Student: A phenylalanine on one of its helices stands out in this site on the target, a GIY-YIG domain-containing protein from the Parcubacteria group. We start from an antibody Fv, numbered sequentially along each chain.

Target: MYFLYVLKSIERGRRYIGIAKDIDKRLFEHNSGRVRSTKAYIPWHVVHKEVYDTKMDARNREAELKRHSWKRNELFNSLGI

Starting design: VH: EVQLVQSGAEVKKPGESLKISCKGSGYNFLYYSIHWVRQAPGQRLEWMGSIYTFLGIAAYNQKFKDRFVFSLDTSVSTAYLQISSLKAEDTAVYYCARDNHLALDYWGQGTTVTVSS VL: DIQMTQSPSSVSASVGDRVTITCSASQGIGKDLNWYQQKPGKAPKLLIYHASILESGVPSRFSGSGSGTDFTLTISSLQPEDFATYYCQYGQFLRSTFGGGTKLEIK

Predicted starting complex, target first:
């Protein structure tokens, strides 16, 4: 079981899309400065999650959101972010 | 084995204060948020708020923002709920629960608080 | 804030019955809906998360469905140990909202 997740930075309003097997550990990695792309905007919180049976399914969803800005923006608007 | 163990029952008078502890074990305490949930006798579950243990960031239900304070001692993997200026209406069972970003997957056994004159 | 409306508030049923409990959110919440069982004097126990995924060790007679605003918990064949109060819950980072509960009583 794999997750697609969306983070929002608490202070800056930045957004980040990723996948993980363990959201709890992954959020800790982001907030402890272990992820280069997100460490500049610590702290982060999880604002969205989707559950997939396989890593590939989660990665396909991640790619879809990154490839199609209108899908990504529609998701963010529905979350109020 | 994941466990949340809460401090024992309290009998208090109006105007007093108390501090309930919730000790987590069997997991990395800093990976999870701790939620506090109240249940008055015969009543529904009532979410009070939560604290993200790594950053100490708390969110409160607006109803509980005045007399209820969440705190941590991460060195002993413990979350605290402090209630000041106790009222008879604070009589309830208080639960802590671990949030795994999906659900409240593990719960403490509850701390019964009785406030009576 | 999001409100969770749970119905019915109580239901009487017999062992072997099929029971359905509903939960409605005041706005769309995707699949961020969980179900808990609480027996008298005990802490709540997680049954279902993400609308439809059974927690480990939960009997297969429990099922959840729904997305958006309307969700159901179904017990396909009620057992004596299933008499309890059931709560739905919307959870997001640091915030949570519970439904009002449904008390399932023996008939």
């Amino acid at each position: 079981m794999y997750f697609l997740y969306v983070l929002k930075s608490i202070e800056r309003g930045r957004r980040y899309i990723g996948i993980a097997k363990d959201i709890d550990k992954r959020l800790f990695e982001h907030n402890s400065g272990r992820v280069r792309s997100t460490k500049a905007y610590i702290p982060w919180h999880v604002v969205h999650k989707e559950v997939y049976d396989t890593k590939m399914d989660a990665r396909n969803r991640e790619a879809e959101l990154k490839r199609h800005s209108w899908k990504r923006n529609e998701l963010f608007n529905s979350l109020g972010i | 084995e994941v466990q949340l163990v809460q401090s024992g029952a309290e009998v208090k008078k109006p105007g007093e204060s108390l501090k309930i502890s919730c000790k987590g074990s069997g997991y990395n305490f800093l990976y999870y948020s701790i939620h506090w949930v109240r249940q008055a006798p015969g009543q529904r579950l009532e979410w009070m708020g939560s604290i993200y243990t790594f950053l100490g960031i708390a969110a409160y239900n607006q109803k509980f923002k005045d007399r209820f304070v969440f705190s941590l001692d991460t060195s002993v993997s413990t979350a605290y709920l402090q209630i000041s200026s106790l009222k008879a209406e604070d009589t309830a069972v208080y639960y802590c629960a671990r949030d795994n970003h999906l659900a409240l997957d593990y719960w403490g056994q509850g701390t019964t608080v009785t406030v009576s004159s | 804030d999001i409100q969770m409306t749970q119905s019915p508030s109580s239901v009487s049923a017999s062992v072997g019955d099929r029971v359905t409990i509903t939960c409605s959110a005041s706005q769309g919440i995707g699949k961020d809906l969980n179900w808990y069982q609480q027996k008298p004097g005990k802490a709540p126990k997680l049954l279902i998360y993400h609308a439809s995924i059974l927690e480990s060790g939960v009997p297969s007679r429990f099922s959840g469905s729904g997305s958006g605003t309307d969700f159901t918990l179904t017990i396909s064949s009620l057992q004596p140990e299933d008499f309890a109060t059931y709560y739905c819950q919307y959870g997001q980072f640091l915030r949570s909202t519970f439904g009002g509960g449904t008390k399932l009583e023996i008939k």

Tutor: That is the target's Phe28, which meets heavy-chain Leu30, Tyr31 and Phe54. All structures and binding effects here are computed from modelled interfaces, not measured.

Student: The first round combines heavy-chain p.Leu30Gly, p.Tyr32Phe and p.Phe54Ile. What happens?

Tutor: Leu30 touches target Phe28, Tyr32 touches Asp24, and Phe54 covers Phe28, Asn31 and Ser32. The predicted loss is large. No reliable pose emerges, and no single replacement can be blamed.

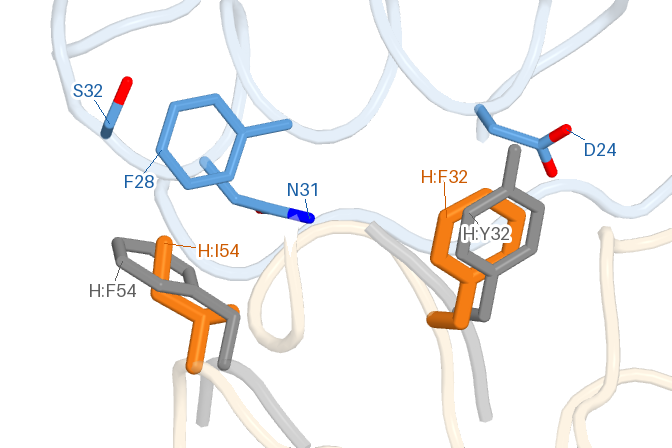
Heavy-chain p.Phe54Ile and p.Tyr32Phe by target Asp24, Phe28, Asn31 and Ser32, with old side chains gray, new ones orange and target residues blue. Here and below, any dashes link polar atoms that lie close in one sampled model; the text goes by what most predictions agree on, which may be fewer bonds.

Student: What about heavy-chain p.His101Gln?

Tutor: This CDR-H3 histidine contacts target Ile23, Asp24, Leu27 and Val46, hydrogen-bonding to Asp24. The modelled interaction gets stronger, making this the incumbent. Glutamine keeps Ile23 and Val46 and forms backbone hydrogen bonds with Asp24 and Lys49. Its flexibility may let the loop settle better.

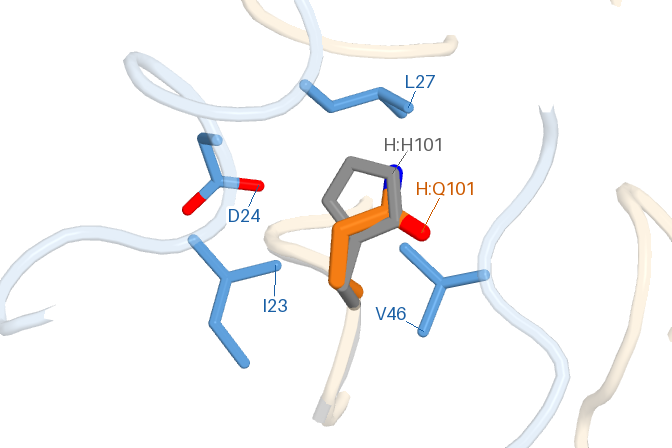
Heavy-chain p.His101Gln with target Ile23, Asp24, Leu27 and Val46.

Student: And next door, heavy-chain p.Leu102Asp?

Tutor: Leucine rests against target Phe3 and Lys49. The variant is predicted to bind far more weakly. Aspartate forms a salt bridge with Lys49 but leaves Phe3, and heavy-chain Leu55 and Ile57 lose target Pro43. The charge pair probably cannot repay the lost nonpolar contact.

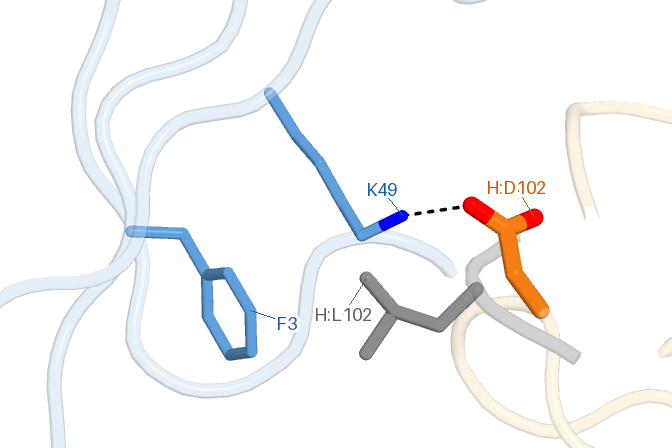
Heavy-chain p.Leu102Asp with target Phe3 and Lys49.

Student: How does heavy-chain p.Tyr32Phe fare alone?

Tutor: The CDR-H1 tyrosine lies against target Asp24. Predicted binding is essentially unchanged, so the incumbent stays. Phenylalanine keeps that contact, suggesting the hydroxyl is dispensable, although heavy-chain Gln101 loses its backbone bond with Asp24.

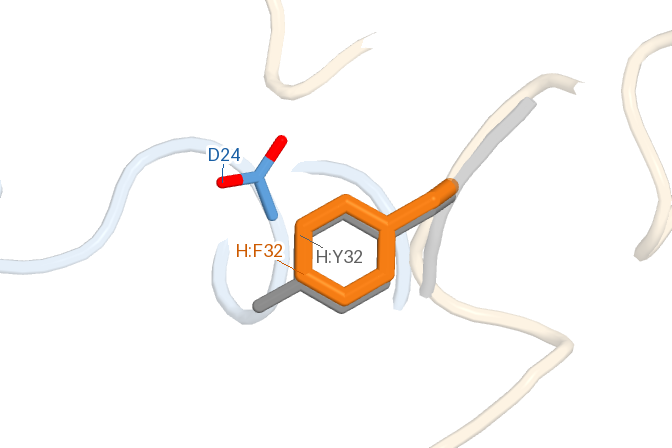
Heavy-chain p.Tyr32Phe with target Asp24.

Student: What if heavy-chain p.Tyr32Arg comes with light-chain p.His50Lys and p.Phe93Arg?

Tutor: The old residues touch target Asp24, Val51 and His45, respectively. The predicted effect is strongly negative. Arg32 forms salt bridges with Asp22 and Asp24, Arg93 also pairs with Asp24, and Lys50 stays on Val51. Despite some new contacts elsewhere, heavy-chain Leu30, Tyr31 and Phe54 lose Phe28, Asp24 and Ser32, respectively. The new charges may pull the binder out of position.

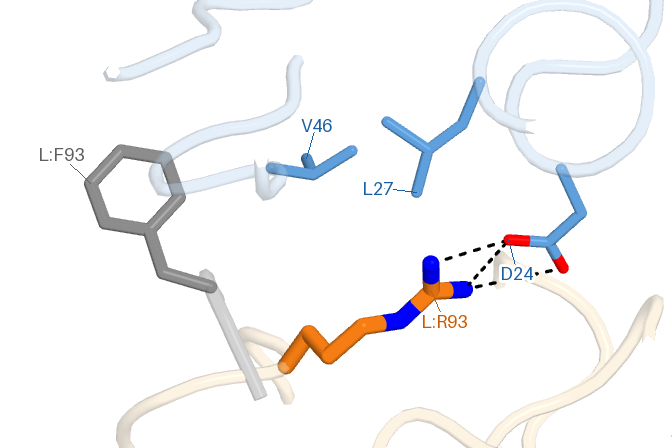
Light-chain p.Phe93Arg with target Asp24, Leu27 and Val46, the old binder laid onto the new pose.

Student: What does heavy-chain p.Phe54His do?

Tutor: This CDR-H2 ring spans target Phe28, Asn31 and Ser32. The modelled interaction holds level, and the incumbent remains. Histidine preserves those contacts and hydrogen-bonds to Ser32, while heavy-chain Tyr52 reaches Leu27. Either flat ring seems to suit this partly polar patch.

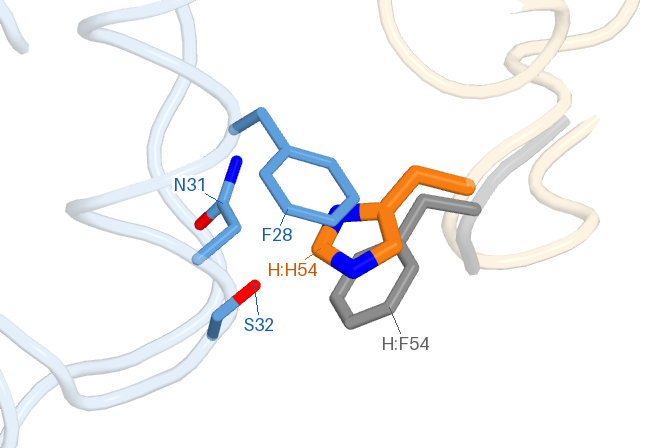
Heavy-chain p.Phe54His with target Phe28, Asn31 and Ser32.

Student: And light-chain p.Ile53Trp?

Tutor: Isoleucine, in CDR-L2, leans on target Val51. A large predicted loss follows. Tryptophan finds no lasting contact, and heavy-chain Gln101 loses its backbone bond with Asp24. The indole is probably too bulky to fit against that strand.

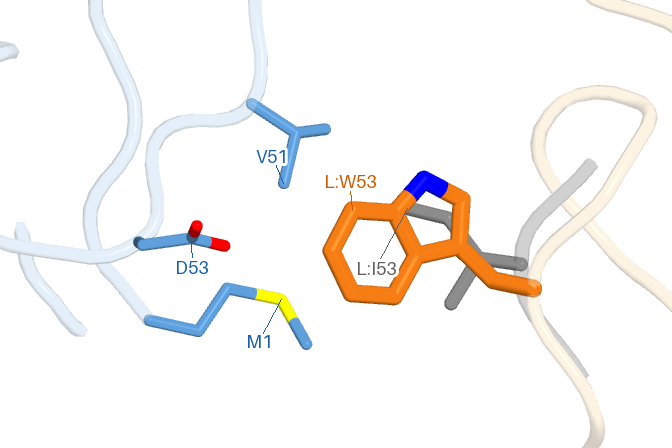
Light-chain p.Ile53Trp with target Met1, Val51 and Asp53.

Student: How about heavy-chain p.Tyr31Phe, p.Leu55Ile and p.Gln101His together?

Tutor: Tyr31 touches target Asp24, Lys25 and Phe28, and Leu55 touches Asn31 and Pro43. Gln101 has Ile23, Val46 and its backbone bonds. The modelled interaction gets much weaker. His101 hydrogen-bonds to Asp24, but Phe31 keeps only Phe28 and Ile55 only Pro43. Heavy-chain Ile57 also loses Pro43, and light-chain Ile53 loses Val51. These thinner contacts may explain it, though no replacement is isolated.

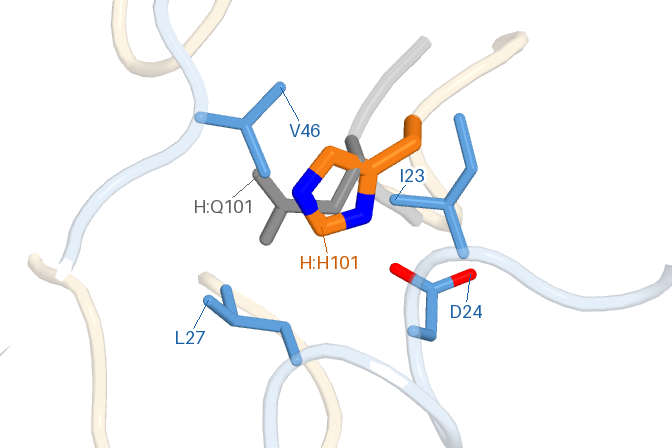
Heavy-chain p.Gln101His with target Ile23, Asp24, Leu27 and Val46.

Student: What about heavy-chain p.Tyr32Arg by itself?

Tutor: Again the tyrosine starts against target Asp24. This design is predicted to bind much more weakly. Arginine pairs with Asp22 and Asp24, but the ring's packing disappears, heavy-chain Leu55 leaves Pro43, and Gln101 loses its bond with Asp24. Exposed salt bridges, which compete with water, seem a poor trade for a ring here.

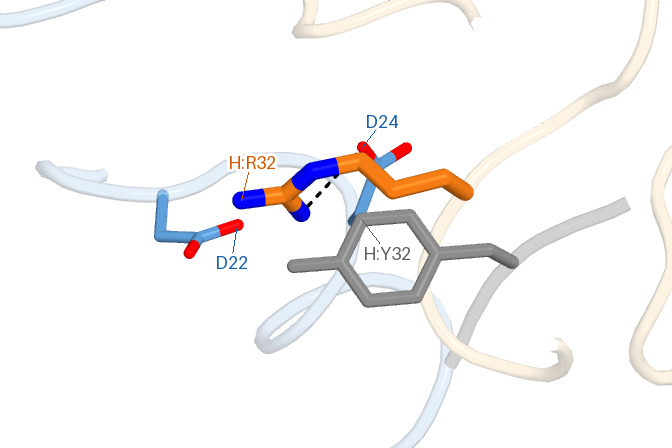
Heavy-chain p.Tyr32Arg with target Asp22 and Asp24.

Student: Suppose we combine heavy-chain p.Phe54His, p.Gln101His and p.Leu102Ile?

Tutor: Phe54 covers target Phe28, Asn31 and Ser32, Gln101 meets Ile23 and Val46, and Leu102 meets Phe3 and Lys49. The predicted effect is negative. His54 again bonds to Ser32, and Ile102 keeps leucine's partners. His101 contacts Asp24, Leu27 and Val46 but lacks the backbone bonds. Since His54 alone is neutral, suspicion falls on the CDR-H3 replacements.

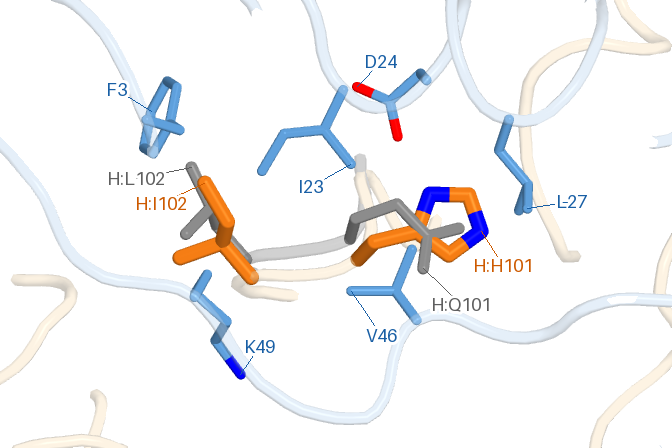
Heavy-chain p.Gln101His and p.Leu102Ile with target Phe3, Ile23, Asp24, Leu27, Val46 and Lys49.

Student: What comes of light-chain p.Gly30Phe?

Tutor: This CDR-L1 glycine has no consistent contact with the target. The replacement brings a predicted gain and joins heavy-chain Gln101 in the new incumbent. The ring lies against target His48 and Glu50, probably extending the interface over unused strand surface.

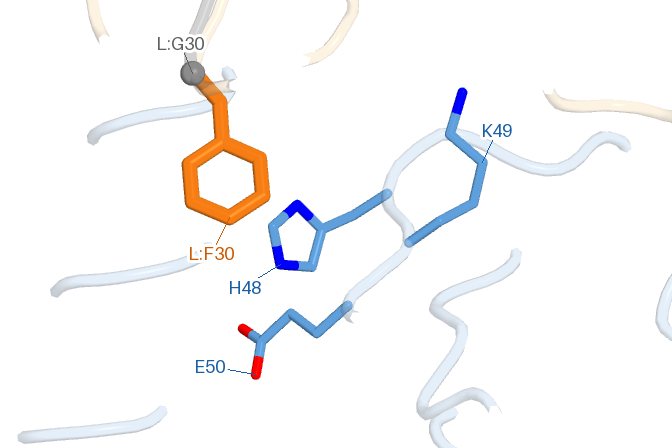
Light-chain p.Gly30Phe with target His48, Lys49 and Glu50.

Student: And light-chain p.Phe93Tyr?

Tutor: In the incumbent, this CDR-L3 ring touches target Ile10 and His45. Predicted binding hardly moves, so phenylalanine stays. Tyrosine keeps the same partners, and its hydroxyl apparently adds little.

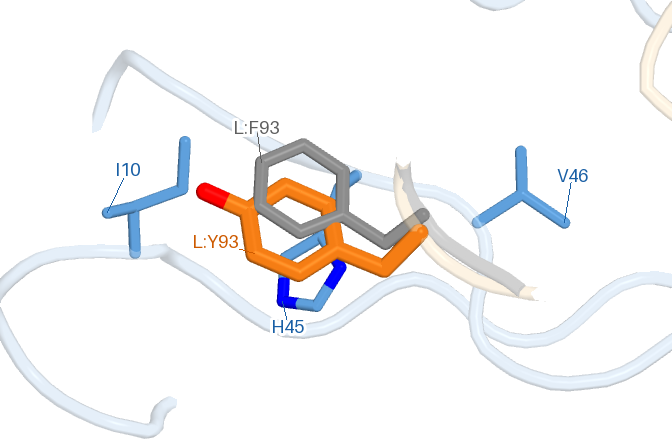
Light-chain p.Phe93Tyr with target Ile10, His45 and Val46.

Student: What about light-chain p.Tyr49Leu, in the framework?

Tutor: The tyrosine only grazes target Met1. The predicted effect is neutral, and the incumbent stands. Leucine makes no steady contact, but there was probably little to lose.

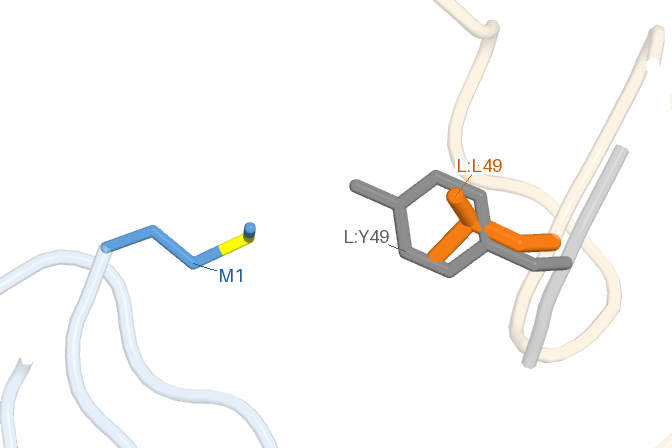
Light-chain p.Tyr49Leu with target Met1.

Student: How does heavy-chain p.Leu30Gly do alone?

Tutor: Leucine sits against target Phe28. The modelled interaction stays about as strong, and the incumbent is kept. Glycine merely brushes Phe28, so that contact seems expendable. With p.Tyr32Phe also neutral, the first round's loss may stem from p.Phe54Ile or the combination, though the backgrounds differ.

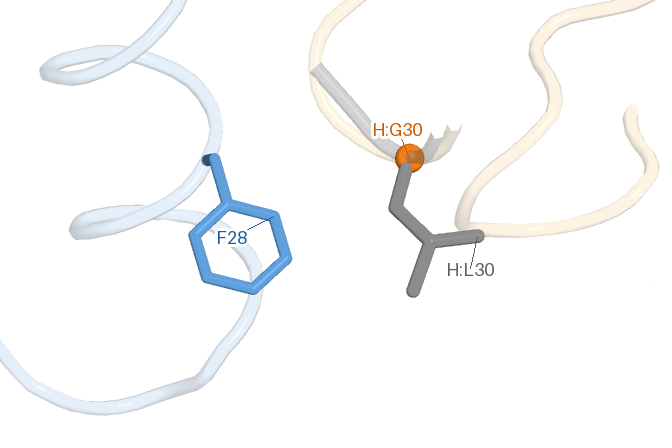
Heavy-chain p.Leu30Gly with target Phe28.

Student: And heavy-chain p.Asn100Lys and p.Gln101His with light-chain p.Phe93Gln?

Tutor: Asn100 skims target Asp24. Gln101 touches Ile23 and Val46, with a backbone bond to Lys49, and Phe93 touches Ile10 and His45. The combination is predicted to bind more tightly and becomes the incumbent. Lys100 still only skims Asp24, while His101 meets Phe3 and makes a backbone bond with Asp24. Gln93 lies against Val46 and hydrogen-bonds to its backbone.

Elsewhere on the heavy chain, Tyr52 gains Asn31 and Ile57 gains Ile10, but Tyr31 loses Asp24, Leu102 loses Phe3, and Asp99 comes near the like-charged Asp24. Gln93's bond may help, and Lys100 may offset that repulsion, but the credit cannot be divided.

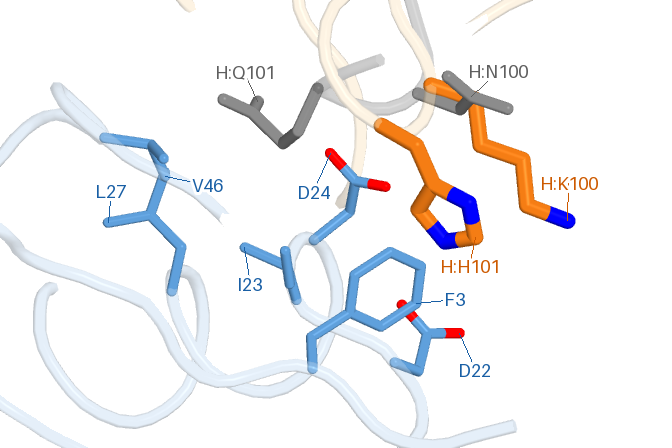
Heavy-chain p.Gln101His and p.Asn100Lys with target Phe3, Asp22, Ile23, Asp24, Leu27 and Val46.

Student: Which design is best overall?

Tutor: That one, which is predicted to bind far more tightly than the start. It carries heavy-chain p.Asn100Lys and light-chain p.Gly30Phe and p.Phe93Gln, with heavy-chain position 101 back at histidine.

Final design: VH: EVQLVQSGAEVKKPGESLKISCKGSGYNFLYYSIHWVRQAPGQRLEWMGSIYTFLGIAAYNQKFKDRFVFSLDTSVSTAYLQISSLKAEDTAVYYCARDKHLALDYWGQGTTVTVSS VL: DIQMTQSPSSVSASVGDRVTITCSASQGIFKDLNWYQQKPGKAPKLLIYHASILESGVPSRFSGSGSGTDFTLTISSLQPEDFATYYCQYGQQLRSTFGGGTKLEIK

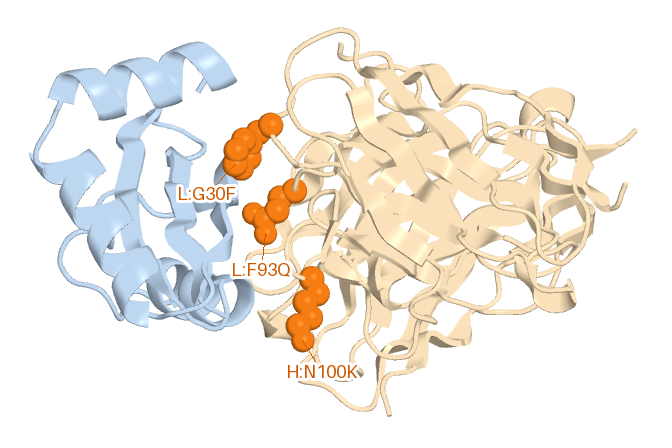
The final complex, target pale blue and binder pale orange, with side chains that differ from the start as orange spheres.

Student: So what does this target want?

Tutor: On the helical side, the predictions favor rings: tyrosine or phenylalanine at heavy-chain 32 against target Asp24, and phenylalanine or histidine at 54 over Phe28, Asn31 and Ser32. In the centre, they favor nonpolar leucine at heavy-chain 102, beside target Lys49. At heavy-chain 101, glutamine does better as a lone replacement, yet histidine serves in the final combination.

Along the strand, they favor phenylalanine at light-chain 30 against target His48 and Glu50, and compact isoleucine at 53 against Val51. The final model also pairs light-chain Asp32 with Lys49, and bonds light-chain Gln92 and Gln93 to the backbone of Val47 and Val46, though these contacts are not tested singly. Heavy-chain 30 and light-chain 49 look tolerant.

The predictions argue against tryptophan at light-chain 53, and against trading packing for a salt bridge, as with arginine at heavy-chain 32 or aspartate at heavy-chain 102.